# Side-chain substitutions in a nanobody against orotidine 5'-phosphate decarboxylase

The target is orotidine 5'-phosphate decarboxylase from Rhodobacterales, possibly a single domain of it.

Target sequence: MSRIAVGDICYNPTNGAFEARVDIDREGRTYRYPCSIPGTLMMDDATIRRSLTQQAQKMAGREGGLMSIR

Starting nanobody (the binder), numbered sequentially along the chain: QVQLVESVGGLVQPGDSLRLSCAASGPGVDSRSFAWFRQVPGKEREFVSHILRYGLAFYADSVEGRFTISRDSAKRTVYLQMNTLAPEDTAAYYCAAISRLGSQETLERYADSWGQGTLVTVSS

In silico complex, binder last:
Amino acid sequence: MSRIAVGDICYNPTNGAFEARVDIDREGRTYRYPCSIPGTLMMDDATIRRSLTQQAQKMAGREGGLMSIR
Amino acid sequence: QVQLVESVGGLVQPGDSLRLSCAASGPGVDSRSFAWFRQVPGKEREFVSHILRYGLAFYADSVEGRFTISRDSAKRTVYLQMNTLAPEDTAAYYCAAISRLGSQETLERYADSWGQGTLVTVSS
Repeated sequence: MSRIAVGDICYNPTNGAFEARVDIDREGRTYRYPCSIPGTLMMDDATIRRSLTQQAQKMAGREGGLMSIR
Repeated sequence: QVQLVESVGGLVQPGDSLRLSCAASGPGVDSRSFAWFRQVPGKEREFVSHILRYGLAFYADSVEGRFTISRDSAKRTVYLQMNTLAPEDTAAYYCAAISRLGSQETLERYADSWGQGTLVTVSS
């Protein structure tokens, strides 16, 4: 069972993006992902957190094959 | 393809500061993220810091609050400002160009270009 924690969210007006570290706990390890999603300050918090989480999960899915090799 | 040249390191005392630089050249350098790694002989190379294309920065827990990564896109140079240095920071420091984003824990696998390494020694 994976646990996901979204870190402090900052808006970067130069990029027009919300930025955060997203942590995914998987198989006893924590993996920390650098996430950035485009948006405006009109977006609600739930949408922002969901988008950041989805980006981290996409990166984690691509790493799954590499992380399974010992 | 991307070439990286690190500044000279040094021998310093505990509590001192030191700034490393990494000059980057070659195709695609402006679109890359960059990272610093360090290695003590006989140990695995460890992540120190990562800076994304537009300046978002991440740090290992052991250096957060003491080290600052930055980049100057006009000079195509990445910096590591190291404050409050301690003997445990003694290591060879390497800059790396990162080909794709991933977790901090697997980032080294995406490093496709490396600097030559520079030694930082903090006296005990």

All structures and binding outcomes described here are computed predictions, not measurements.

## 1. L52R and Y59I

The first mutant changes two CDR2 residues of the starting nanobody, which serves as the baseline. Leu52 rests against target Pro34, and Tyr59 only grazes target Arg21. Together, L52R and Y59I seem to diminish predicted affinity. No reliable binding pose emerges. A charged arginine may be a poor partner for the nonpolar proline ring, but the two effects cannot be separated.

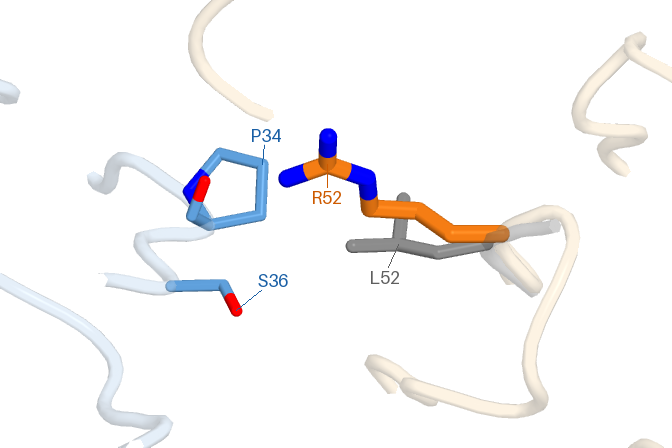
L52R near target Pro34 and Ser36, overlaid on the baseline pose, with the old side chain in gray, the new one in orange and target residues in blue. Only one of the repeated predictions is pictured each time, with dashes for its possible hydrogen bonds; only those that persist from model to model count as bonds in the text.

## 2. L56V

Leu56 of CDR2 lies against Glu19 on a target strand. In the L56V mutant, predicted recognition of the target is about equal to that of the baseline. Valine keeps the contact, so the extra reach of leucine appears unnecessary. The substitution is not retained.

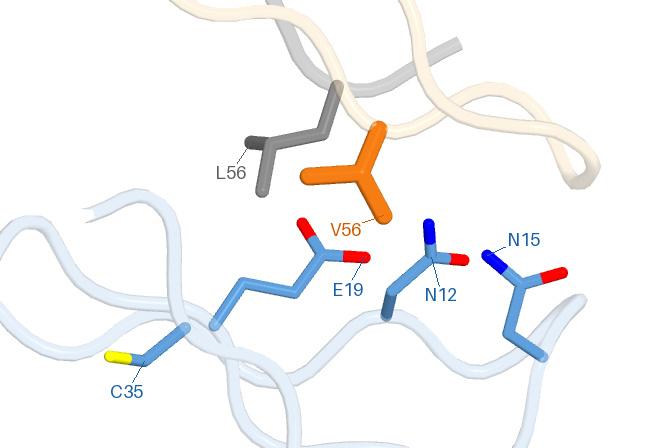
L56V with target Asn12, Asn15, Glu19 and Cys35.

## 3. L52Y and S103L

Leu52 contacts target Pro34. Ser103, in CDR3, nestles against target Tyr31 and Tyr33 and hydrogen-bonds to Glu63 through both backbone and side chain. If L52Y and S103L are introduced, binding is expected to weaken. The complex cannot be modelled with confidence. Both replacements add bulk, and leucine lacks serine's hydroxyl, so either could be responsible.

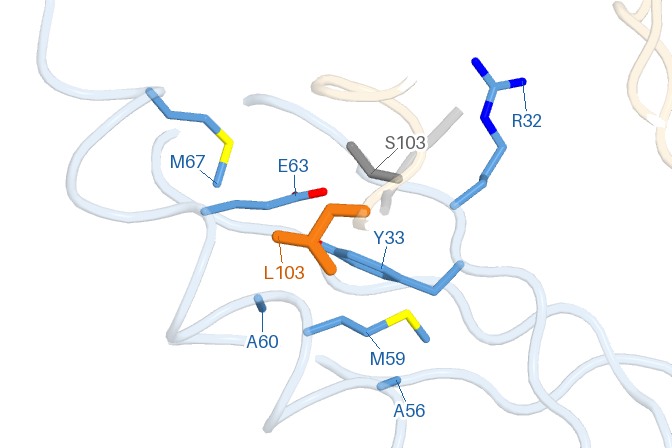
S103L overlaid on the baseline pose, near target Tyr33, Met59 and Glu63.

## 4. G102R

Gly102 of CDR3 lightly touches target Arg32, Tyr33 and Pro34 on a strand, and Met59 and Glu63 on a helix. Compared with the baseline, G102R produces looser predicted binding. The mutant has no dependable pose. Although arginine could in principle pair with Glu63, a glycine so closely surrounded probably marks a spot with little room for a side chain.

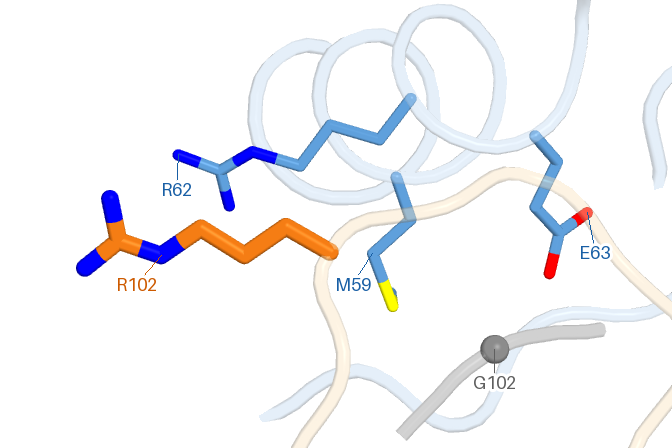
G102R overlaid on the baseline pose, with target Met59, Arg62 and Glu63.

## 5. Y54A and L56V

In CDR2, Tyr54 leans on Asn15 of a target loop, while Leu56 meets target Glu19. Carrying Y54A and L56V, the binder is essentially unchanged in predicted binding. Val56 again reaches Glu19, but Ala54 only brushes Asn15. Since L56V alone is neutral, the aromatic ring seems to contribute little. Neither substitution is kept.

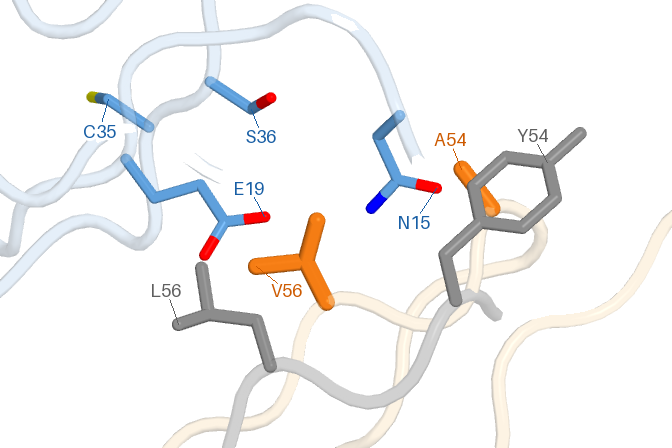
Y54A and L56V with target Asn15, Glu19, Cys35 and Ser36.

## 6. Y110R

Tyr110 of CDR3 sits against target Leu66. Y110R seems to lower affinity in the model. The position of the binder becomes uncertain. A flexible, charged side chain is plausibly a worse cover for leucine than a flat aromatic ring.

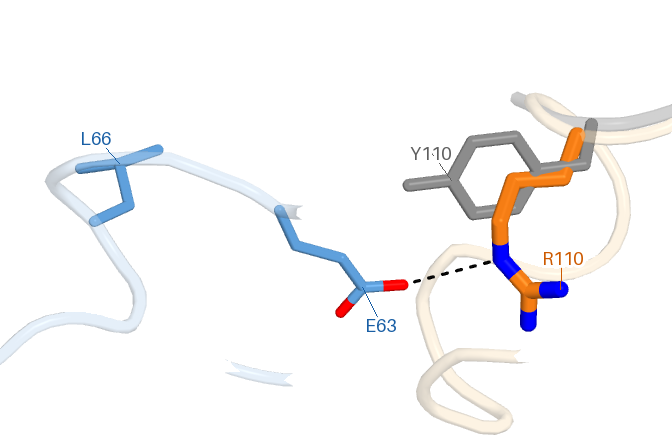
Y110R with target Glu63 and Leu66.

## 7. R100D and E105W

Arg100 of CDR3 lies near the like charge of target Arg62. Glu105 contacts target Tyr31, forms a salt bridge with Arg32 and hydrogen-bonds to that residue's backbone. In the R100D/E105W mutant, predicted recognition is poorer than in the baseline. No convincing pose is found. Aspartate might complement Arg62, but tryptophan cannot form the salt bridge, and that loss could mask any benefit.

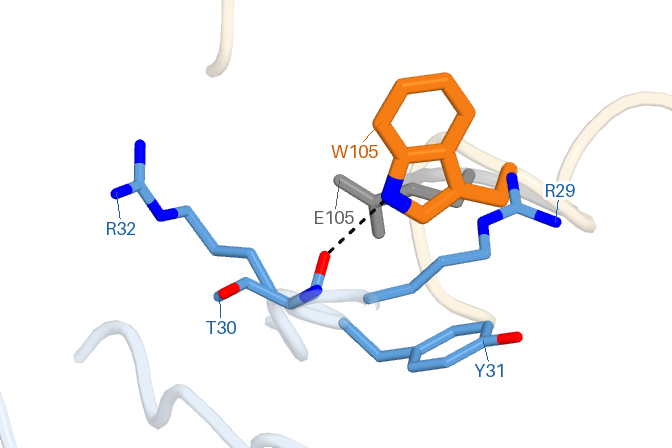
E105W with target Arg29, Thr30, Tyr31 and Arg32.

## 8. Y54S

This mutant replaces only Tyr54, the binder's contact with target Asn15. If Y54S is introduced, binding is predicted to stay about the same. Serine makes only glancing contact with Asn15, and framework Asp61 gains a salt bridge with target Arg21. The ring again appears dispensable, and the baseline stands.

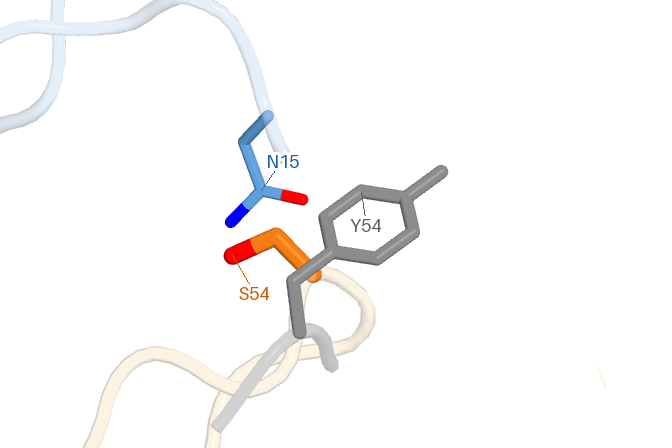
Y54S beside target Asn15.

## 9. Y54N

Here the tyrosine resting on target Asn15 becomes asparagine. Relative to the baseline, Y54N produces tighter predicted binding. Asn54 lightly touches target Asn15 and Ser36. Elsewhere, binder Phe58 gains contact with target Ala20, and binder Asp61 pairs with target Arg21.

That salt bridge also appears in the neutral serine mutant, so it is unlikely to explain the gain alone. An amide may suit this polar patch better than tyrosine, alanine or serine does. Y54N enters the baseline.

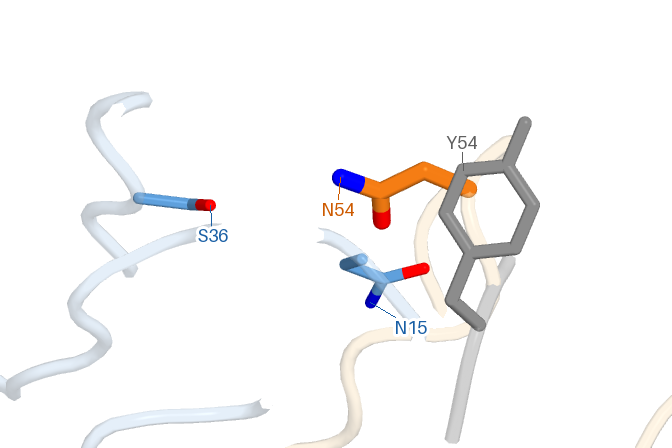
Y54N with target Asn15 and Ser36.

## 10. R100Q

Binder Arg100 still sits close to the positive charge of target Arg62. Carrying R100Q, the binder is predicted to bind about as well as the baseline. Glutamine removes the like-charge pairing but hardly reaches Arg62. Either the repulsion is mild or its relief is offset by reduced contact. Arg100 stays.

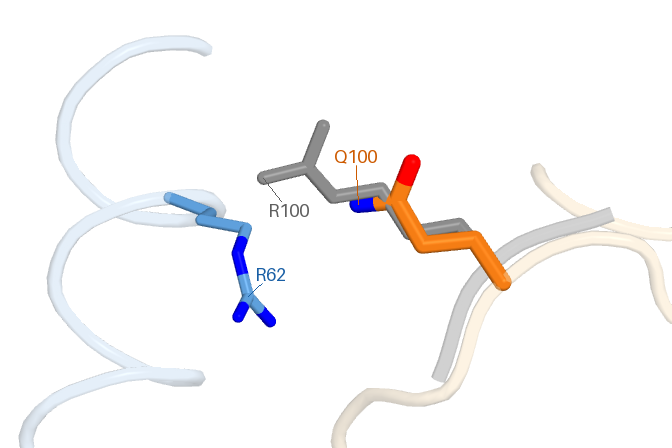
R100Q beside target Arg62.

## 11. R100Y

The same arginine, next to target Arg62, is now exchanged for tyrosine. R100Y seems to diminish predicted affinity sharply. The mutant yields no trustworthy pose. Because glutamine is tolerated, loss of charge is an unlikely cause; the broad, rigid ring may fit poorly where flexible polar side chains are accepted.

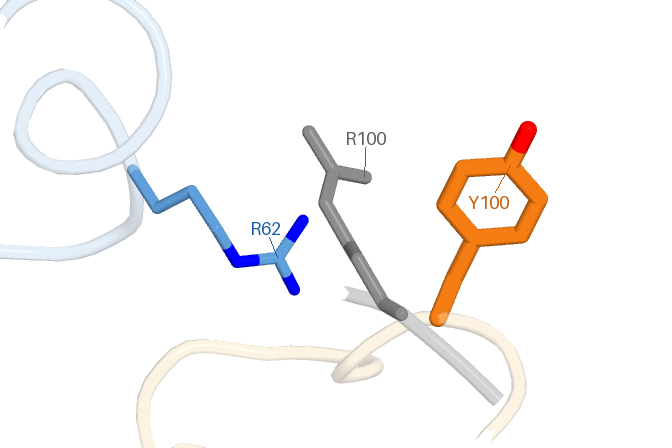
R100Y overlaid on the baseline pose, beside target Arg62.

## 12. L101T and T106V

In the current baseline, Leu101 of CDR3 skims target Met59 and Arg62, while Thr106 lies against target Tyr31. In the L101T/T106V mutant, predicted recognition is improved over the baseline. Thr101 fits against target Pro34 and Met59, and Val106 against Glu63. These compact, branched side chains may seat the loop more closely between strand and helix, although neither can be credited individually. Both join Y54N in the baseline.

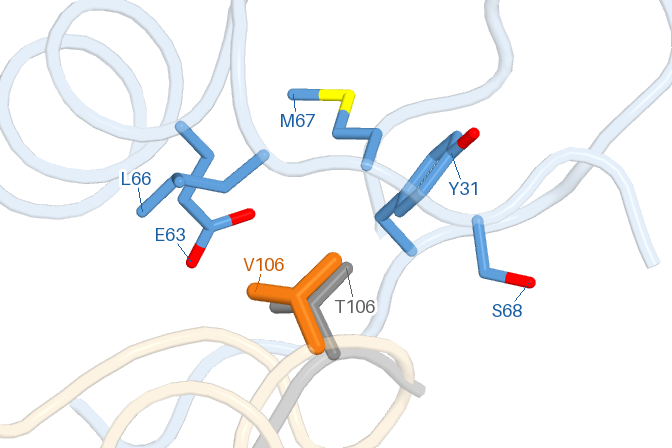
T106V with target Tyr31, Glu63, Leu66 and Met67.

## 13. L56G

Binder Leu56 remains in contact with target Glu19. If L56G is introduced, binding is predicted to improve greatly. Gly56 scarcely touches target Asn15 and Glu19, and binder Phe58 loses its contact with target Arg21, so these contact changes do not explain the gain. Valine, which retains nonpolar bulk here, was neutral. Removing the side chain altogether, or freeing the backbone, may let CDR2 settle more favorably. L56G is carried forward.

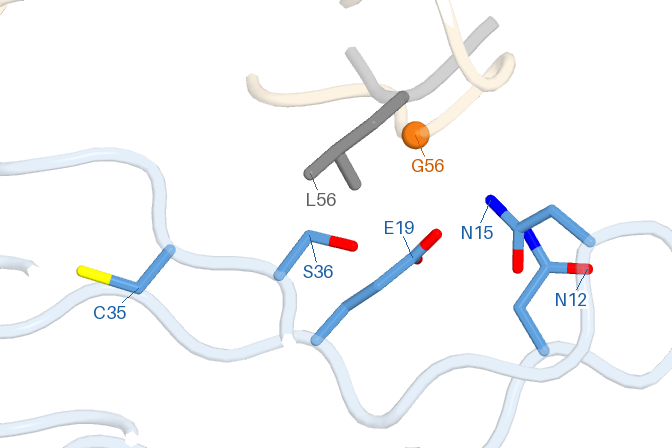
L56G with target Asn12, Asn15, Glu19 and Ser36.

## 14. G55R and S103W

Gly55 of CDR2 just reaches target Asn15, and Ser103 keeps its contacts with target Tyr31, Tyr33 and Glu63. Compared with the baseline, G55R and S103W produce much looser predicted binding. No pose can be assigned reliably. Arginine restricts a backbone position that glycine leaves flexible, while tryptophan removes a hydroxyl and probably crowds the site. Their shares of the loss are unknown.

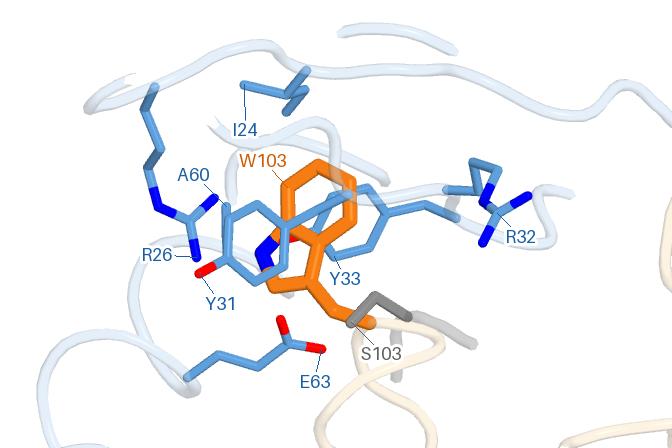
S103W overlaid on the baseline pose, near target Tyr31, Tyr33 and Glu63.

## 15. R100L

Binder Arg100 now lies directly against target Arg62, despite their like charges. Carrying R100L, the binder is impaired in predicted binding. Leucine preserves the contact with Arg62, but neighboring Thr101 loses its contact with target Pro34, suggesting a shift in the loop. Taken with the glutamine and tyrosine results, this points to a preference for a long, flexible, polar side chain.

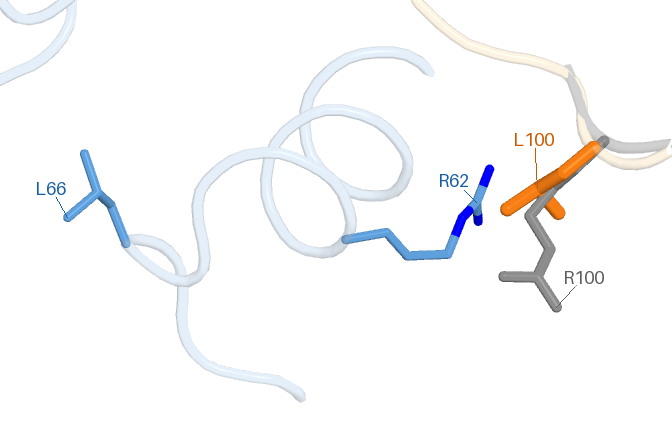
R100L with target Arg62 and Leu66.

## 16. L52T

Leu52, the CDR2 residue resting on target Pro34, is here changed on its own. L52T seems to reduce modelled affinity severely. Threonine makes no consistent contact with the target, and binder Asn54 loses a hydrogen bond that it makes to target Ser36 in the current baseline. Leucine's length and nonpolar tip probably anchor CDR2 on the proline and help position its neighbors.

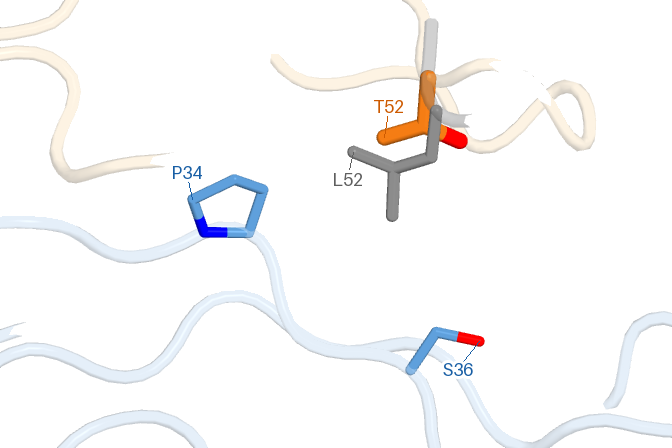
L52T with target Pro34 and Ser36.

## 17. T101L and R109K

Binder Thr101 contacts target Pro34 and Met59, whereas Arg109, also in CDR3, has no persistent partner in this baseline. In the T101L/R109K mutant, predicted recognition roughly equals that of the baseline. The restored leucine only brushes target Met59 and Arg62, and Lys109 likewise finds no partner. Threonine therefore seems nonessential. This hints that T106V mattered more in the earlier pair, but the other intervening substitutions leave that uncertain. The baseline is unchanged.

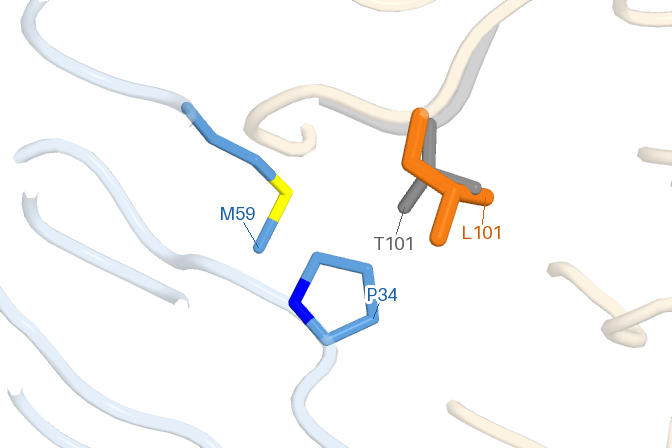
T101L with target Pro34 and Met59.

## 18. N54S and S103Q

Binder Asn54 now lies against target Asn15 and hydrogen-bonds to both Asn15 and Ser36. Ser103 still bonds to target Glu63 beside Tyr31 and Tyr33. If N54S and S103Q are introduced, binding is expected to weaken greatly. The modelled pose is unreliable. Serine may be too short to maintain the bonds at position 54, and glutamine, though polar, may be too long for position 103. Either could account for the result.

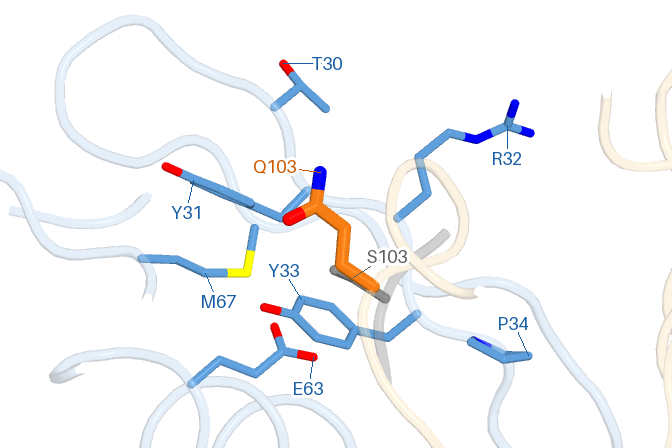
S103Q overlaid on the baseline pose, near target Tyr31, Tyr33 and Glu63.

## The final design

The best design is the mutant from trial 13, which carries Y54N, L56G, L101T and T106V. Its interface is modelled with confidence, and it is predicted to bind far better than the starting nanobody.

Final sequence: QVQLVESVGGLVQPGDSLRLSCAASGPGVDSRSFAWFRQVPGKEREFVSHILRNGGAFYADSVEGRFTISRDSAKRTVYLQMNTLAPEDTAAYYCAAISRTGSQEVLERYADSWGQGTLVTVSS

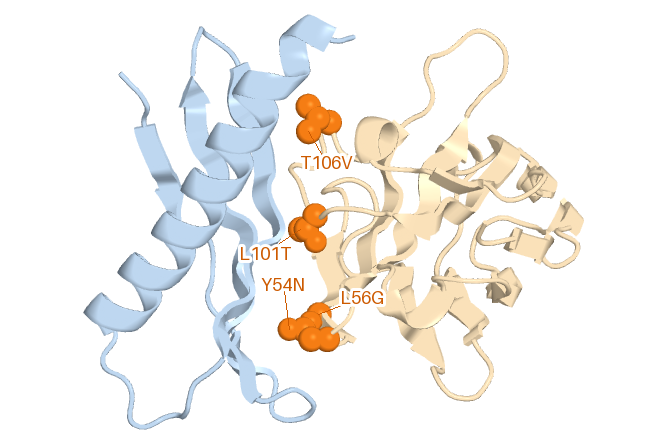
The final complex, with the target in pale blue, the binder in pale orange and the side chains that differ from the start as orange spheres.

## What the target wants from a binder

In CDR2, the predictions favor leucine at position 52 to cover target Pro34, alongside Phe58, which contacts Pro34 and Ala20. They favor asparagine at 54, able to hydrogen-bond to target Asn15 and Ser36, and glycine at 56, near Glu19. Framework Asp61 supplies a negative charge for target Arg21.

In CDR3, they favor small residues where the target's strand and helix meet: Gly102, and Ser103 with its bonds to Glu63. Binder Gln104 pairs backbone to backbone with target Arg32, and Glu105 adds a salt bridge to it. Valine at 106 and threonine at 101 are favored as a pair, though leucine at 101 appears acceptable. Position 100 accepts arginine or glutamine beside target Arg62.

The predictions argue against threonine at 52, leucine or tyrosine at 100, and arginine at 102 or, in the starting design, at 110. Every mutant that enlarges Ser103 also fares worse, although each carries a second substitution. Overall, the modelled interface favors keeping its nonpolar anchor and polar bonds while avoiding added bulk at the closest points of approach.